# Designing a minibinder for a Clostridium protein, swap by swap

The target is a regulator of ribonuclease activity B domain-containing protein from Clostridium.

Target sequence: MFKSINYKFKANIEKRERERLYLDTIKALKNAGSDLSKPHHIEHHFAVMHNCNITKMAESLKNEGYEVSEVYEETKEHGEKYYYFDGCKYCLVEPNIIFAESKRMTEIAAAFNEVYDGWGTKVE

Starting binder: MEKEKEIIEALKEYLRKKLGPEERIFFSFESILEVAENAGFADDPDAIYLLMSKWLEVAVEVIKELRK

Structure prediction before any mutation:
């Protein structure tokens, strides 16, 4: 369970550090040339270790108004399968909105013992 | 400083592949772990912390580089 060790490190990342990373993501988006006055297609990234949780998490995301991307599967070095997908929504890229959305995404993933892996968007 | 340089170069190579088709700004802990592993520093807390601290700055640099 080598991913268990890395999951432990992720679980120890403080809320303050996660929020700093989200603020840095917003700043990077602006520095890359995005017009932050416009809504962006925000892609919330999920990493899922248990196949049975994919449909359940997708339903939870859809019930909250997110579109769910196609699922990408990756087989790790020791045969572990990971499943990746995004929960996507148009919204303004403002700190309060991003913090509230990211908190909700964290809660959804935690309810299934899965991982909210971050977010991103296309430069607009 | 040689270790840090190797990690940052691995990050730049990773982002050149990921950002080339579309100009995206993103953060992903799984991607950080992948870059650390590609650089030869899997499960190295110092490498992971460096990547967390530099990820987005380097992403902007790579996007601007690719526009040229």
């Amino acid at each position: 369970m080598f991913k268990s060790i890395n999951y432990k490190f992720k679980a120890n990342i403080e809320k303050r550090e996660r929020e700093r990373l989200y603020l840095d993501t917003i700043k990077a988006l602006k520095n890359a040339g995005s017009d932050l006055s416009k809504p962006h297609h925000i892609e919330h990234h999920f990493a899922v270790m248990h196949n049975c949780n994919i449909t359940k998490m997708a339903e939870s995301l859809k019930n909250e108004g997110y579109e769910v991307s196609e699922v990408y599967e990756e087989t790790k070095e020791h045969g572990e399968k990971y499943y990746y997908f995004d929960g996507c929504k148009y919204c303004l890229v403002e700190p309060n909105i991003i913090f509230a959305e990211s908190k909700r995404m964290t809660e959804i993933a935690a309810a299934f013992n899965e991982v909210y892996d971050g977010w991103g968007t296309k430069v607009e | 400083m040689e270790k840090e340089k190797e990690i940052i170069e691995a990050l730049k190579e990773y982002l050149r592949k990921k950002l080339g088709p579309e100009e995206r700004i993103f953060f992903s802990f799984e991607s950080i772990l992948e870059v650390a592993e590609n650089a030869g520093f899997a499960d190295d807390p110092d490498a992971i912390y460096l990547l967390m601290s530099k990820w987005l700055e380097v992403a902007v640099e790579v996007i601007k580089e690719l526009r040229k």

Every structure and outcome here is a computer prediction, and none has been measured in a lab.

## Design 1

Q: True or false: the binder swaps E23P and R24Y raise predicted affinity.

A: False; it stays about level. Binder P23 keeps the loop's backbone hydrogen bond to target V123. On the binder's strand, Y24 trades arginine's salt bridge with target E43 for hydrogen bonds to E43 and H45. The starting binder remains the current lead.

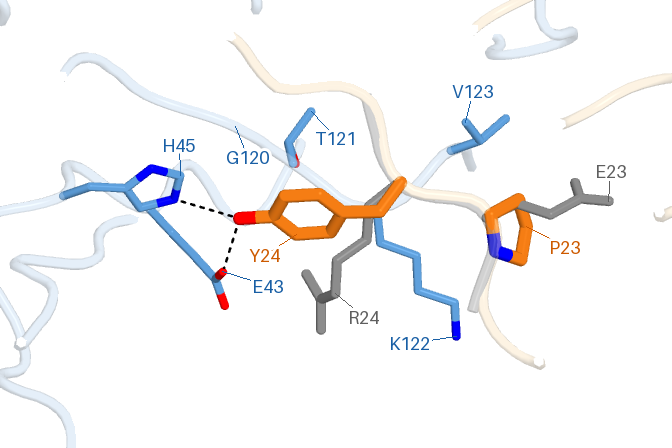
R24Y and E23P near target E43, H45 and V123, with old side chains gray, new ones orange and target residues blue. These views use one predicted model apiece and draw its polar contacts as dashes; a bond that most other predictions lack is treated as absent in the text.

## Design 2

Q: What do I25V and L56N do to predicted binding?

A: Nothing notable, so neither is kept. The binder's smaller V25 touches target T25 instead of A32 and retains its backbone bond to T121. On binder helix 3, N56 still rests against target D24, T25 and A28, adding a hydrogen bond to T25.

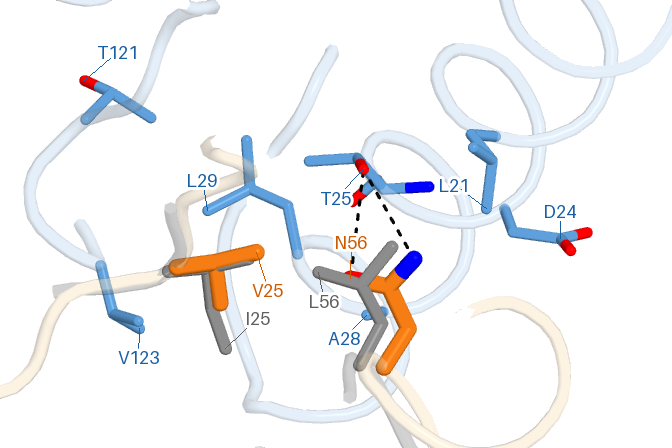
I25V and L56N beside target D24, T25, A28 and L29.

## Design 3

Q: Could R24Y with E30K weaken the interaction?

A: Unlikely; it is predicted to strengthen, and this becomes the current lead. Binder Y24 again bonds to target E43 and H45, and now to the G120 backbone. On binder helix 2, E30K gives up a salt bridge with target K10 but removes a negative charge beside target D117. Relieving that repulsion may help, though neither swap is tested alone.

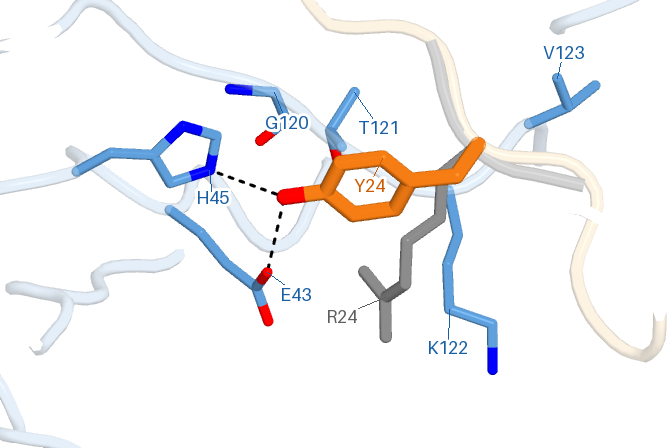
R24Y among target E43, H45 and G120 to K122.

## Design 4

Q: Which binds more strongly, the current lead or a version with F27I and K30L?

A: The current lead is predicted to, by far. Its F27 lies against target L21, while its K30 touches target Y84 and bonds through its backbone to D117. The variant, which is dropped, cannot be placed reliably on the target, so its contacts offer no explanation.

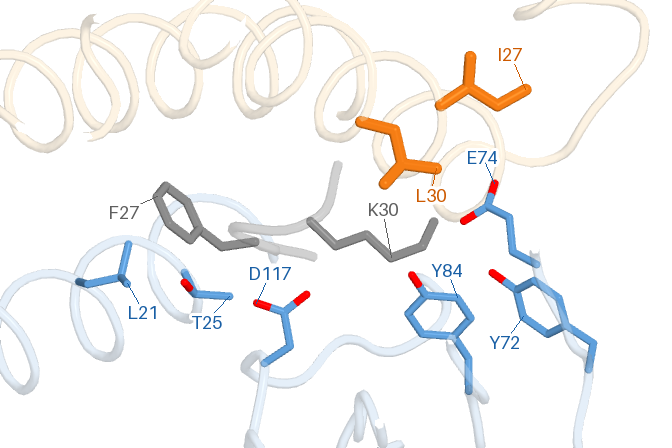
K30L and F27I, laid onto the earlier design's pose, near target L21, Y84 and D117.

## Design 5

Q: True or false: L11A, M52E and R67Q boost predicted affinity.

A: True, and all three enter the current lead. On binder helix 3, M52 has no steady target contact, whereas E52 forms a salt bridge with target K10. Binder Q67 keeps arginine's hydrogen bond to the target A32 backbone, and position 11 stays off the interface. Binder F29 also gains contact with target K10 and L21. The charge pair is a plausible contributor, but is not isolated.

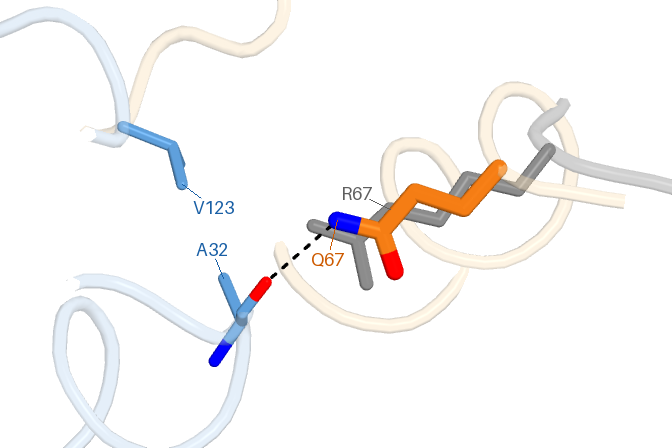
R67Q near target A32 and V123.

## Design 6

Q: How do I32A, W55F and V60L affect binding?

A: Predicted binding weakens sharply, leaving no dependable bound structure, and the swaps are discarded. In the current lead, binder V60 sits against target A28, N31 and A32, while binder I32 and W55 make no steady target contact. Shrinking those two might undermine the binder's own core.

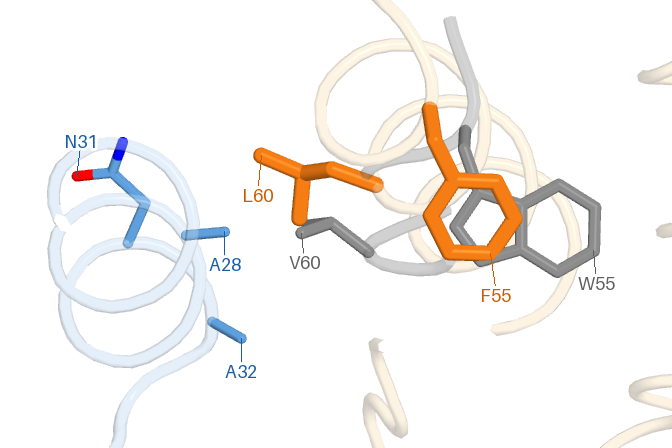
V60L and W55F, with target A28, N31 and A32.

## Design 7

Q: Could E23V, L56A and V60L loosen the binder's hold?

A: Yes, the prediction is weaker, and the current lead stays. Binder V23 preserves the backbone bond to target V123. However, binder A56 reaches only target D24, losing T25 and A28, and binder L60 also loses A28. Thinner packing between the helices may be the cost.

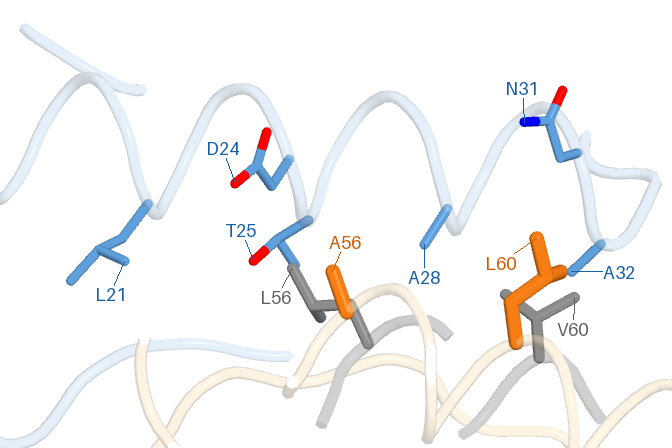
L56A and V60L facing target D24, T25, A28, N31 and A32.

## Design 8

Q: Does the current lead or its A42G, I63V variant bind more tightly?

A: Neither; they are predicted to be about equal, so the lead is unchanged. Binder loop position 42 has no steady target contact either way. On binder helix 3, the shorter V63 still reaches target A32, suggesting that a small hydrophobic side chain suffices there.

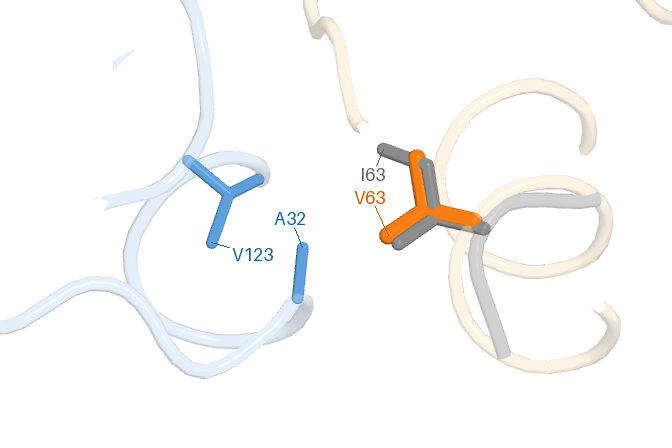
I63V near target A32 and V123.

## Design 9

Q: True or false: I32A and K68Q increase predicted affinity.

A: False; it falls steeply, and both are dropped. Neither binder position steadily touches the target, before or after, yet nearby binder F29 loses its contacts with target I13 and D117. Since I32A also appears in design 6, a reasonable inference is that isoleucine braces helix 2 from within.

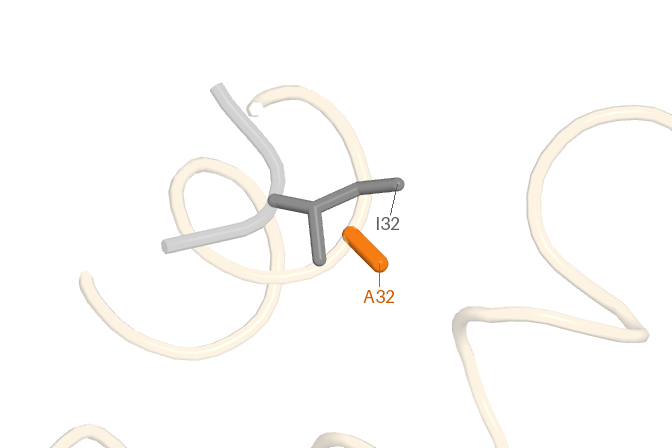
I32A, with no target residue close enough to be drawn.

## Design 10

Q: What happens to binding with E23D, L33Q and I63M?

A: It is predicted to be much weaker, and the current lead stands. Binder D23 keeps its backbone bond to target V123, and binder M63 touches V123 as well as A32. On binder helix 2, L33 packs against target K8 and F9, but polar Q33 finds no steady partner. Losing that hydrophobic contact may matter.

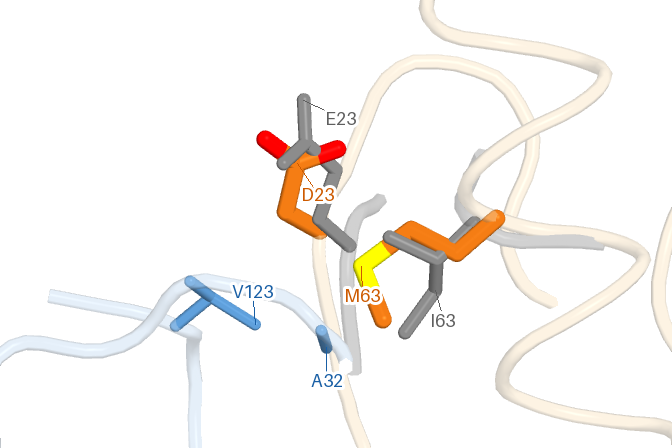
E23D and I63M near target A32 and V123.

## Design 11

Q: Might E22L, Y24M and E52F weaken the interaction?

A: Yes, greatly, according to the prediction, so none is kept. Binder position 22 only grazes target K122 either way. Binder M24 lacks tyrosine's hydroxyl and loses the hydrogen bonds to target E43 and H45. Binder F52 touches target F9 and I13 but forfeits the K10 salt bridge. The added hydrophobic surface seems a poor trade for these polar links.

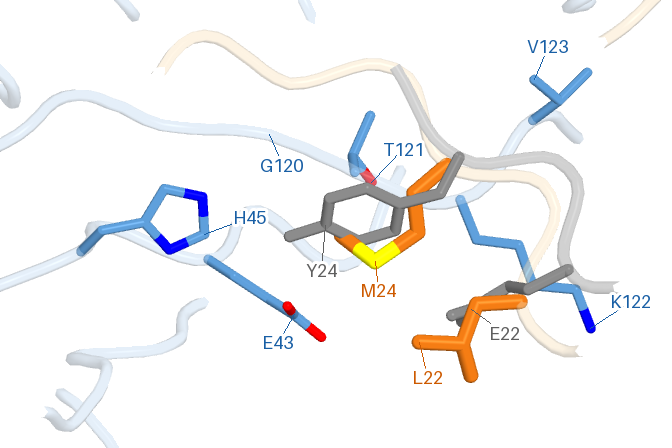
Y24M and E22L near target E43, H45, T121 and K122.

## Design 12

Q: Set E23Y, F29G and E34R against the current lead: which binds better?

A: The current lead keeps its place by a wide predicted margin. Binder R34 turns a repulsion with target E74 into a salt bridge, though it sits near positive K76. Binder Y23 keeps the backbone bond to target V123. Binder G29, however, loses all of phenylalanine's packing against target F9, K10, I13 and L21, probably the main harm.

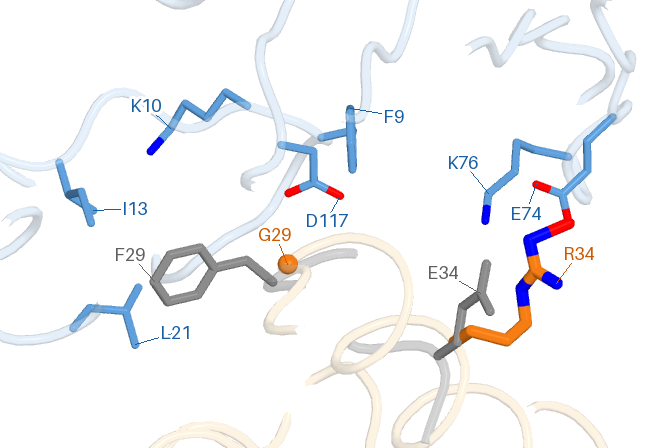
F29G and E34R with target F9, K10, I13, L21, E74 and K76.

## Design 13

Q: True or false: L33Y, D46E and Y49R improve predicted affinity.

A: False; it barely moves, and the swaps are not adopted. Binder Y33 lies against target N6, Y7 and K10 instead of K8 and F9, so a ring appears able to replace leucine along this loop. Binder positions 46 and 49 make no steady target contact before or after.

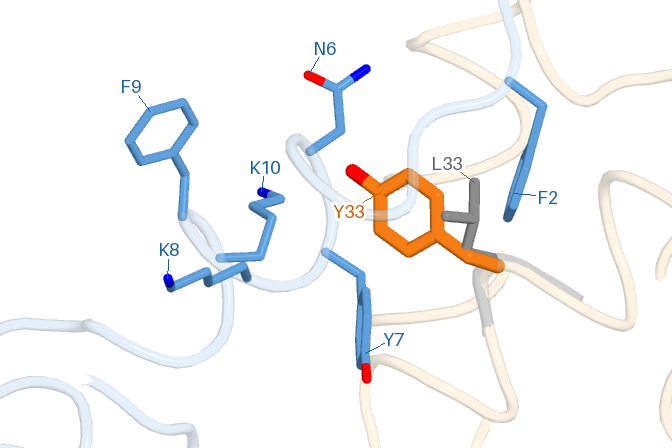
L33Y beside target N6, Y7, K8, F9 and K10.

## Design 14

Q: What do F29Q, L56V and V60W do to binding?

A: They are predicted to weaken it and are set aside. Binder Q29 bonds to target D117 through its backbone but, like glycine, loses the ring's packing. Binder V56 no longer reaches target D24, and bulky W60 leaves target A28 and N31 while gaining V123. Any of these changes could contribute.

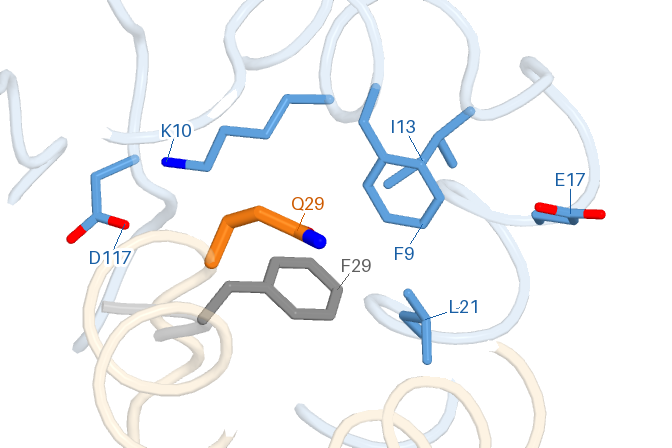
F29Q near target F9, K10, I13, L21 and D117.

## Design 15

Q: Could E23V and L56A alone weaken the interaction?

A: Yes, the predicted loss is large, and the current lead holds. Binder V23 retains its contacts, while binder A56 again loses target T25 and A28, making alanine the likelier cause. Design 7 differs only by V60L and falls less, so leucine at 60 seems to soften the loss.

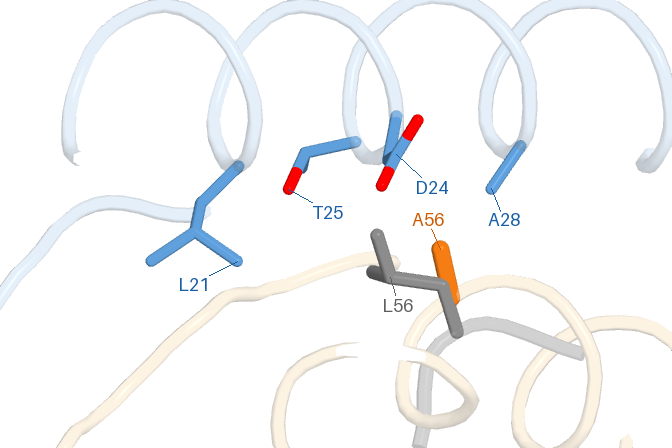
L56A facing target L21, D24, T25 and A28.

## Design 16

Q: Which binds more strongly, the current lead or one with S28N, L56Y and V60E?

A: The current lead does, in the prediction, and these swaps are dropped. Binder N28 hydrogen-bonds to target H45 in place of serine's partner, D117. Binder Y56 adds bonds to target T25 and the L21 backbone, and E60 adds one to target N31. Meanwhile, binder Y24 loses its bond to target H45, and F29 slips off target F9 and L21. New hydrogen bonds apparently do not guarantee a better fit.

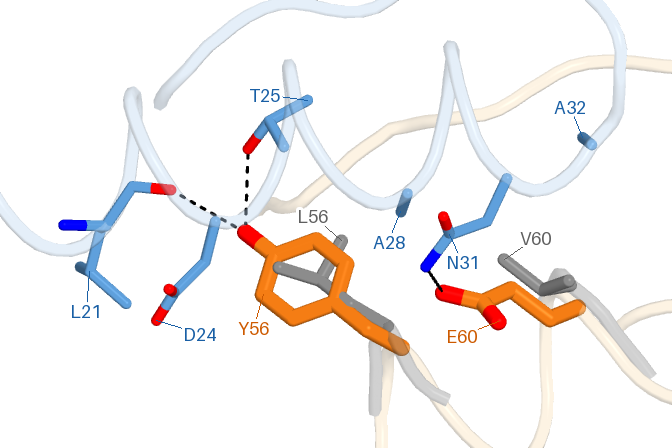
L56Y and V60E against target L21, T25, A28 and N31.

## What this target wants

The best overall is design 5, carrying L11A, R24Y, E30K, M52E and R67Q. It is predicted to bind far better than the starting binder, with a confidently modelled interface.

Final binder: MEKEKEIIEAAKEYLRKKLGPEEYIFFSFKSILEVAENAGFADDPDAIYLLESKWLEVAVEVIKELQK

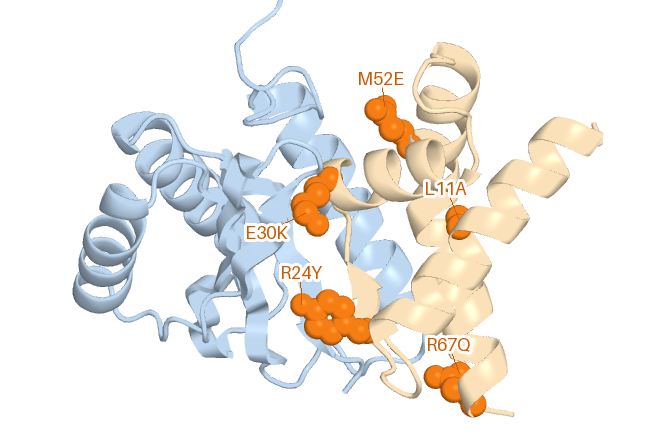
The final complex, with the target pale blue, the binder pale orange and side chains that differ from the start as orange spheres.

Because swaps come in groups, advice on single positions is inferred. The predictions favor backbone pairing of binder positions 23 and 25 with target V123 and T121, and a hydrogen-bonding side chain such as tyrosine at 24 for target E43 and H45.

Around helix 2, they favor keeping binder F27 against target L21, S28 bonded to target D117, and F29 against target F9, K10, I13 and L21. Lysine suits binder position 30 beside acidic target D117, and leucine or tyrosine suits 33.

On helix 3, they favor glutamate at 52 for target K10, a medium-sized side chain at 56 that spans target D24, T25 and A28, and compact hydrophobic residues at 60 and 63 near target A32.

The changes to avoid are removing the ring at binder position 29, putting glutamine at 33, and trimming L56 or I32 to alanine, even though I32 has no steady contact with the target.